# Substitutions in a minibinder against a bacterial antitoxin

The target is the antitoxin component of a toxin-antitoxin system from Methylophaga nitratireducenticrescens.

Target sequence: MTFNFNALAISDDELNTASDILGIYVKNQKALNHSINDGLNASCLKLLQNELALNSLELSQLLNVSIRTLSRRKSSGKLNKNESQRVFLLTIMIVIANKVLGDHGSALRWLKSPKKALNGISPLEHAKSDQKIEKLINILHQIEHGVFL

Starting binder sequence: MKEEVIQKIRDLIEFAKTFDPPFAEHAVFFVSILLDMLENGDISPEEALELQNKLKKYAEEHRRQ

Co-folded model of the target and the binder:
């Protein structure tokens, strides 16, 4: 299934910042769709892991893949389409959280701290499906821009 | 001022529950996140009040539609 990034209203600045974090060259939505469909370089896993300050178990849970699968991806050099989509969505969430919370440290604390609104789990623990990541992205955008749909 | 804004947001959560899905579910989720952020000092009371007022106005217009 082709992911529709238009529904998330990702700005060019957000796209560029996420691409820089992941070490990829994606400057527009067409290029993004191609990169996701082709599979992102497996180096994106380490970059995301470092950005979120996660250990390997936490990364495997966040991406909904086994540690063994992560090892195979590092050996093969490429993520599949679903893994690539998940990695990019999570990176966009981080970029937006950084803007809303004012800095990366504050964003990480927010992403990792349990919330009453999430029944006692953190936003990062909540973000284990594309749909839940999309919902968090939408909420953060609404807070940033003061608009509702 | 912070405690007054917190109470306004709690009232807004209860107001949002009176709407039909899917709006009610989205609005309750948003306002609950907003409340957590205000309580933890992630946003200022002034920022939280502005967002609460905008959502309340949007919700009132949505109900009339």

All structures and outcomes here are computed predictions, and none has been checked by experiment.

1. The starting binder is the first reference, meaning the best design so far, from which a mutant is made and against which it is judged. This mutant changes Phe30 to Trp in binder helix 2, where the phenyl ring rests against target Ile139, Gln142, Ile143 and Phe148. Due to this substitution, the predicted interaction is severely undermined. No reliable placement on the target emerges, so the new contacts are unknown. Tryptophan is still aromatic, but its larger ring system may not fit among these side chains. Phe30 stays.

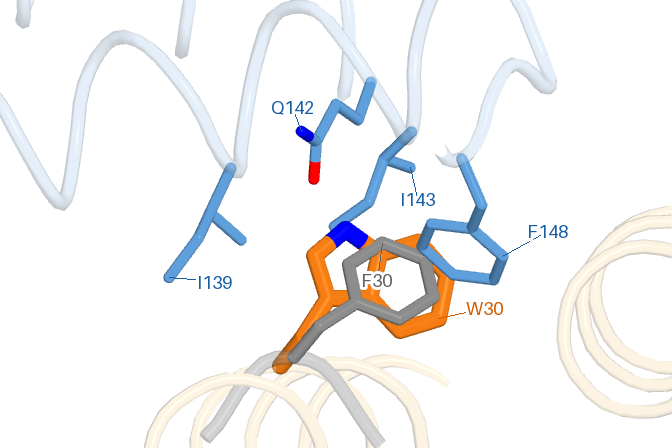
Binder Phe30 to Trp, with the old side chain in gray, the new one in orange, and target Ile139, Gln142, Ile143 and Phe148 in blue. Each close-up shows one of several predicted models, with close polar atoms joined by dashes; some don't hold up in repeat predictions, and the text doesn't count them.

2. Asp42 to Val alters the loop between binder helices 2 and 3, where the aspartate touches target Leu101. The substitution is predicted to leave this binder less able to bind the target. The mutant's bound position is uncertain. A hydrophobic neighbor might seem to invite valine, but the loop may prefer an acidic side chain here. The reference is unchanged.

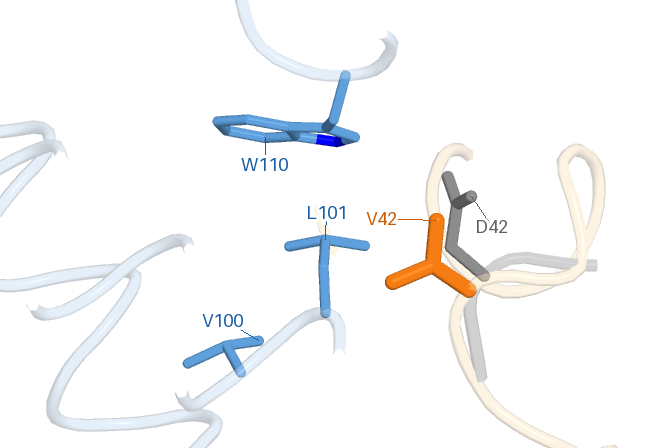
Binder Asp42 to Val, overlaid on the reference pose, beside target Val100, Leu101 and Trp110.

3. Phe29 to Gln replaces a ring in binder helix 2 that lies against target Leu118, Lys135, Leu136 and Ile139. In the prediction, this strongly disfavors complex formation, and no dependable complex is obtained. A polar amide is probably a poor substitute for a broad nonpolar face on this mostly hydrophobic patch. Phe29 is retained.

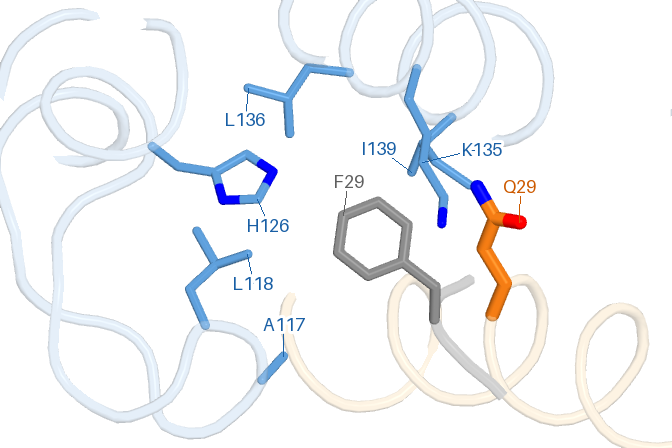
Binder Phe29 to Gln, overlaid on the reference pose, with target Ala117, Leu118, His126, Lys135, Leu136 and Ile139.

4. Leu51 to Tyr falls in binder helix 3, where the leucine meets target Ile143. The mutant's predicted grip on the target is looser than before. Its docking is too uncertain to read contacts from, but a long, rigid ring with a polar tip may be hard to accommodate where leucine fits. Leu51 stays.

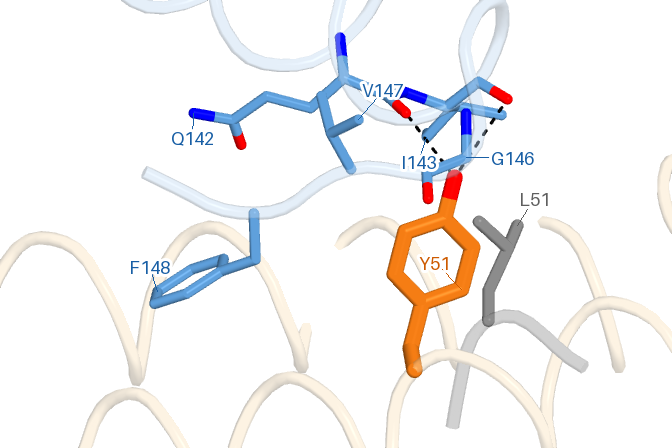
Binder Leu51 to Tyr near target Gln142, Ile143, Gly146, Val147 and Phe148.

5. This mutant combines Glu25 to Ile, Ile33 to Val and Met37 to His in binder helix 2. Glu25 has no consistent partner, Ile33 touches target Ala117 and Ile139, and Met37 touches target Trp110 and Ile143. Due to these substitutions, the modelled interaction is greatly weakened, with no trustworthy bound arrangement. Shortening residue 33 and making residue 37 more polar could both erode hydrophobic packing, although the effects cannot be separated. None of the three is kept.

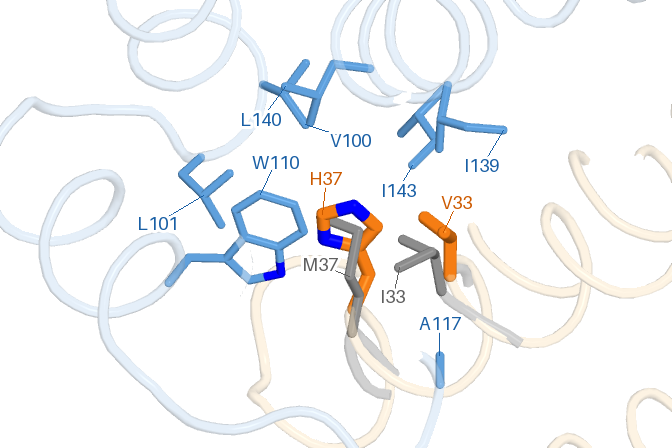
Binder Ile33 to Val and Met37 to His, overlaid on the reference pose, among target residues including Trp110, Ala117, Ile139 and Ile143.

6. Asp42 to Ala returns to the binder loop position beside target Leu101. This substitution is expected to leave the binder less able to bind the target, and the mutant cannot be placed with confidence. Since both alanine and valine fall short of aspartate, losing the carboxylate is a likelier explanation than valine's branched shape. The reference stands.

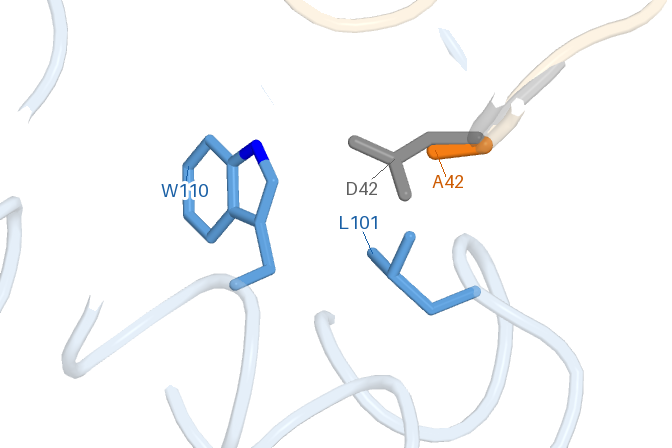
Binder Asp42 to Ala, overlaid on the reference pose, with target Leu101 and Trp110.

7. Phe29 to Leu, Phe30 to Glu and Lys54 to Asn come together. Binder Phe29 covers the patch around target Leu118 and Ile139, Phe30 spans target Ile139, Gln142, Ile143 and Phe148, and Lys54, in helix 3, leans on that same Phe148. The combination is predicted to disfavor complex formation heavily, and it yields no credible docking. Burying a charge at position 30 is a plausible cost, but the other substitutions may contribute. All three are dropped.

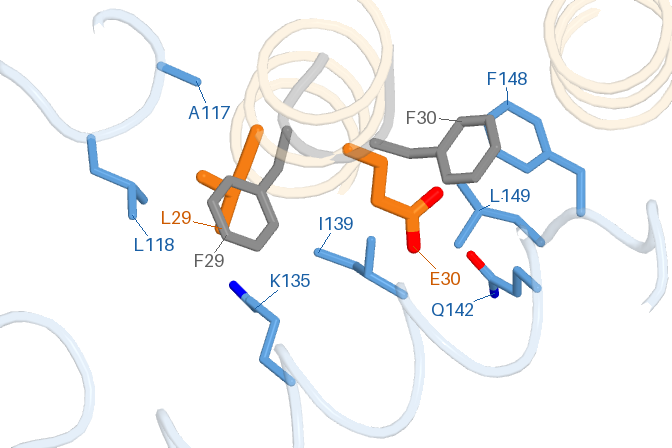
Binder Phe29 to Leu and Phe30 to Glu, with target Ala117, Leu118, Lys135, Ile139, Gln142, Phe148 and Leu149.

8. Phe30 to Met changes only the binder ring that sits among target Ile139, Gln142, Ile143 and Phe148. The mutant's computed grip is looser than the reference's, and its position on the target is unresolved. Hydrophobic character alone seems insufficient here. Methionine's flexible, unbranched chain may have the wrong shape, or cost more to hold still. Phe30 remains.

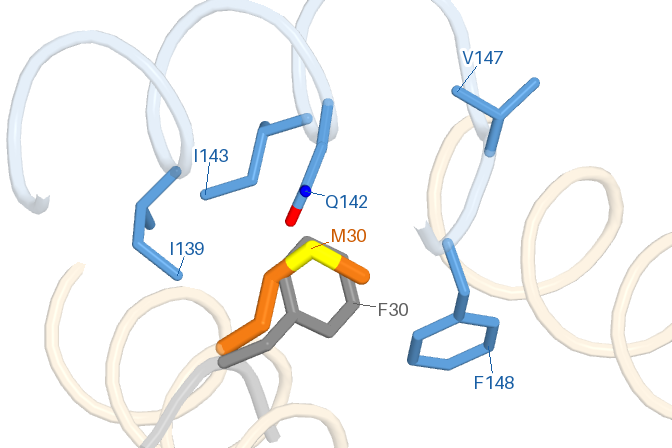
Binder Phe30 to Met among target Ile139, Gln142, Ile143, Val147 and Phe148.

9. Asp42 to Glu lengthens the binder loop residue next to target Leu101 by one methylene group. Due to this substitution, the predicted interaction is reinforced. Glu42 still touches Leu101, and now also rests on target Trp110 and forms a salt bridge with target Lys115. Elsewhere, binder His26 gains contact with target Ile139, while binder Met37 loses Trp110. The extra reach probably brings the negative charge to a positive partner, which neither valine nor alanine could engage in this way. This mutant becomes the reference.

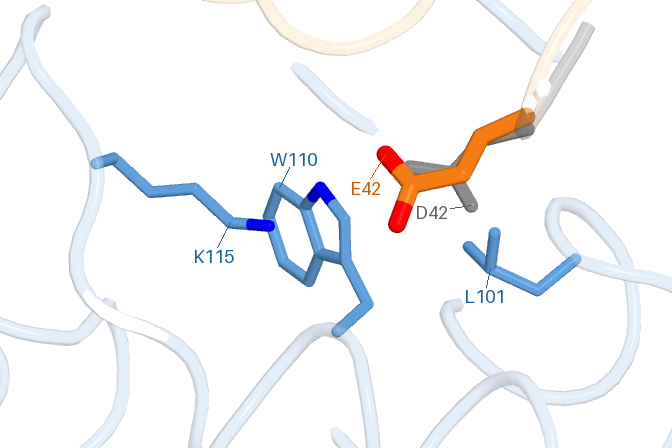
Binder Asp42 to Glu with target Leu101, Trp110 and Lys115.

10. Asp36 to Glu lies in binder helix 2, where the aspartate currently hydrogen bonds to the backbone of target Lys116 and Ala117. The substitution is predicted to leave this binder better able to bind the target. Glu36 keeps the bond to Lys116, gives up the one to Ala117, and lies along target Lys115 and Lys116. Binder His26, Phe29 and Ser32 lose their contacts with target Ile139, Leu136 and Ala117, respectively. A longer acidic side chain may fit this positively charged loop well enough to outweigh those losses. Glu36 is carried forward.

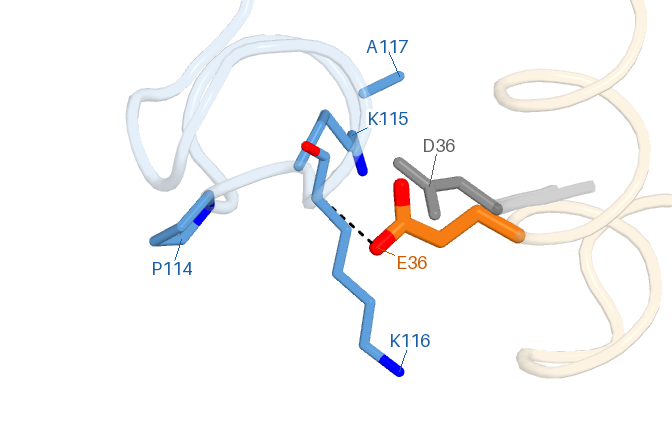
Binder Asp36 to Glu beside target Pro114, Lys115, Lys116 and Ala117.

11. Glu47 to Arg reverses a charge in binder helix 3, at a position with no lasting target contact. According to the prediction, this favors complex formation. Arg47 hydrogen bonds to the backbone of target Lys99 and Val100, and the binder shifts on the target. Binder Ala27, Ile33 and Met37 gain target Phe148, Ile143 and Val100, respectively. Meanwhile, binder His26 loses its hydrogen bond to target Gln142, and binder Phe29 leaves target Leu118 and Lys135. Unlike glutamate, arginine can donate hydrogen bonds to backbone carbonyls, which may anchor the new arrangement. Arg47 joins the reference.

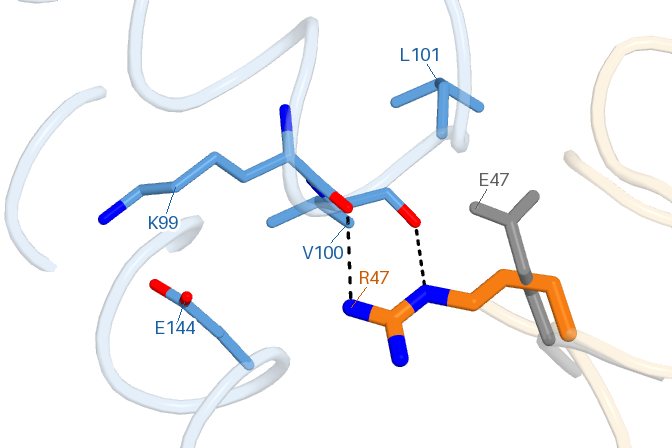
Binder Glu47 to Arg, with the previous binder overlaid on the new pose, near target Lys99, Val100, Leu101 and Glu144.

12. This mutant combines Ile33 to Asn, Ile43 to Phe and Arg47 to Ile. Binder Ile33 now touches target Ala117 and Ile143, Ile43 in the binder loop touches target Leu101, and Arg47 bonds to the backbone of target Lys99 and Val100. The mutant's predicted grip is far looser than before, and no convincing complex results. Isoleucine cannot make arginine's side-chain hydrogen bonds, asparagine brings polarity to a nonpolar contact, and phenylalanine may crowd the loop. Their individual shares are unknown, and none is kept.

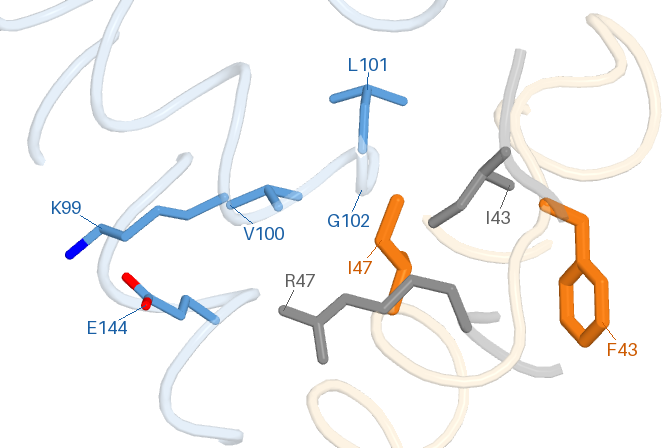
Binder Arg47 to Ile and Ile43 to Phe, overlaid on the reference pose, with target Lys99, Val100, Leu101, Gly102 and Glu144.

13. Ala27 to Val, Phe30 to Leu and Tyr58 to Gly alter binder residues that all touch target Phe148. Phe30 also meets target Ile139, Gln142 and Ile143, while Tyr58, in helix 3, meets target Gly146 and Val147. Due to these substitutions, the modelled interaction is reinforced. Val27 and Leu30 keep their predecessors' partners, whereas Gly58 only grazes Gly146 and Phe148. Binder His26 regains its hydrogen bond to Gln142, binder Lys54 reaches target His145, and binder Leu55 trades Gly146 for Ile143. Compact, branched leucine may suit position 30 better than tryptophan or methionine, but the pose and neighboring residues now differ too, so no single substitution earns the credit. All three pass into the reference.

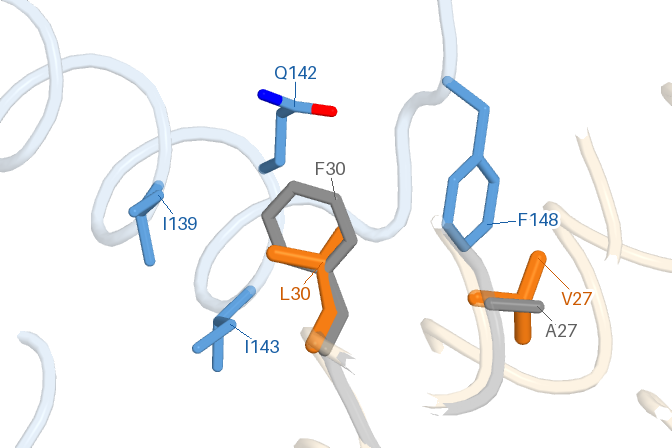
Binder Phe30 to Leu and Ala27 to Val, with target Ile139, Gln142, Ile143 and Phe148.

14. Met37 to Phe replaces a side chain in binder helix 2 that now lies against target Val100, Leu101 and Trp110. The substitution is expected to leave the binder less able to bind the target. Phe37 retains Leu101 and Trp110 but loses Val100, and binder Phe29 and Lys54 part from target Ala117 and His145, respectively. The backbone of binder Gly41 gains a hydrogen bond to target Arg109, and binder Arg47 gains a salt bridge to target Glu144. These polar gains apparently do not compensate, perhaps because a rigid ring follows this surface less closely than methionine does. Met37 stays.

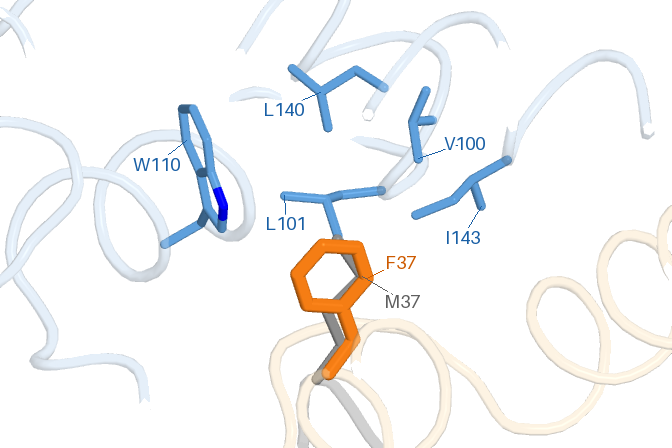
Binder Met37 to Phe among target Val100, Leu101, Trp110, Leu140 and Ile143.

15. Phe23 to Leu changes a ring early in binder helix 2 that rests on target Phe148. In the prediction, this leaves complex formation essentially unaffected. Leu23 makes only glancing contact with Phe148. Binder Glu36 gains a hydrogen bond to the backbone of target Ala117, while binder Ile33 loses Ala117 and binder Lys54 loses target His145. The contact between the rings may matter little, or these changes may cancel. The reference keeps Phe23.

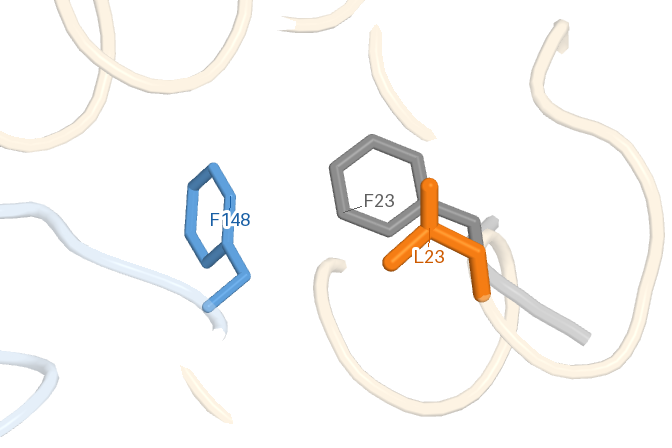
Binder Phe23 to Leu beside target Phe148.

16. His62 to Tyr sits near the end of binder helix 3, where the histidine just brushes target Leu149. The mutant's predicted grip is not appreciably tighter or looser than before. Tyr62 finds no consistent partner, suggesting that this position is too peripheral to contribute much. His62 is retained.

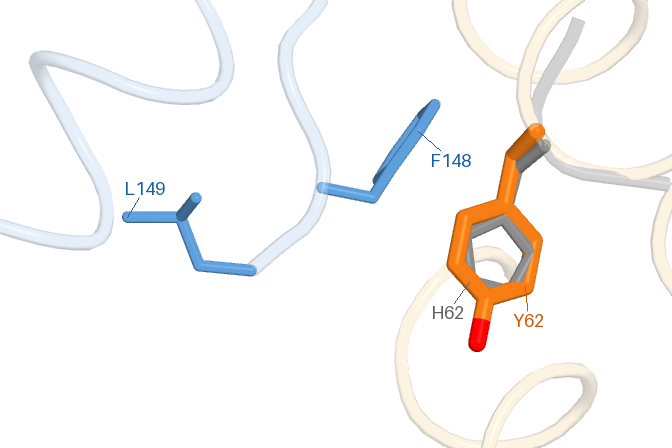
Binder His62 to Tyr near target Phe148 and Leu149.

17. Ile33 to Asn now appears alone, at the binder helix 2 position that touches target Ala117 and Ile143. Due to this substitution, the predicted interaction is undermined. Asn33 only skims target Ala117, Ile139 and Ile143, so the smaller, polar side chain probably leaves this hydrophobic surface poorly covered. It may therefore have contributed to the decline in mutant 12, although that mutant had a different reference. Ile33 stays.

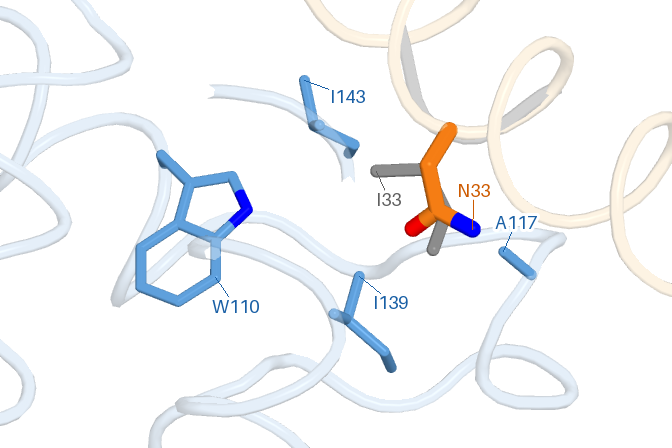
Binder Ile33 to Asn with target Trp110, Ala117, Ile139 and Ile143.

The best design overall is mutant 13, which carries Ala27 to Val, Phe30 to Leu, Asp36 to Glu, Asp42 to Glu, Glu47 to Arg and Tyr58 to Gly. Its interface is modelled with confidence, and it is predicted to bind far better than the starting design.

Final binder sequence: MKEEVIQKIRDLIEFAKTFDPPFAEHVVFLVSILLEMLENGEISPERALELQNKLKKGAEEHRRQ

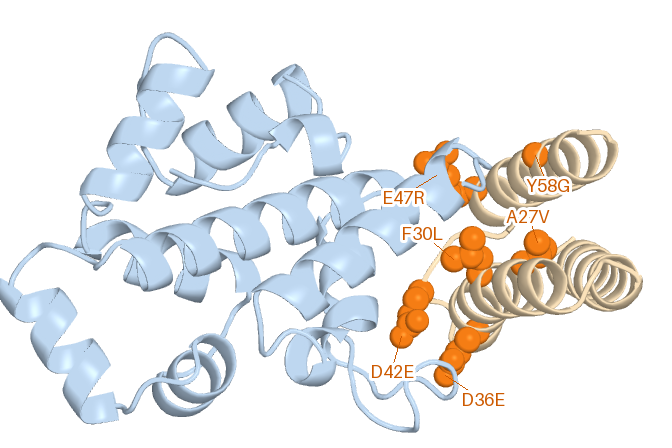
The final complex, with the target in pale blue, the binder in pale orange, and side chains that differ from the start as orange spheres.

Against this target, the predictions favor a closely fitted hydrophobic center. Binder Val27, Leu30, Ile33, Leu51 and Leu55 cover the surface around target Ile139, Ile143 and Phe148. Beside them, binder Phe29 supplies a nonpolar face for target Ala117 and Ile139, and flexible Met37 lies across target Val100, Leu101 and Trp110. Leucine at position 30 is supported only in company with Val27 and Gly58.

Around that center, the predictions favor long, charged side chains that reach specific partners: glutamate at binder positions 36 and 42 for the target loop bearing Lys115 and Lys116, and arginine at binder position 47 for the backbone of target Lys99 and Val100. Binder positions 23 and 62 tolerate the substitutions tried. The choices to avoid in the binder, by these predictions, are polar side chains at 29 and 33, small nonpolar ones at 42, methionine at 30, and bulkier rings at 30, 37 and 51.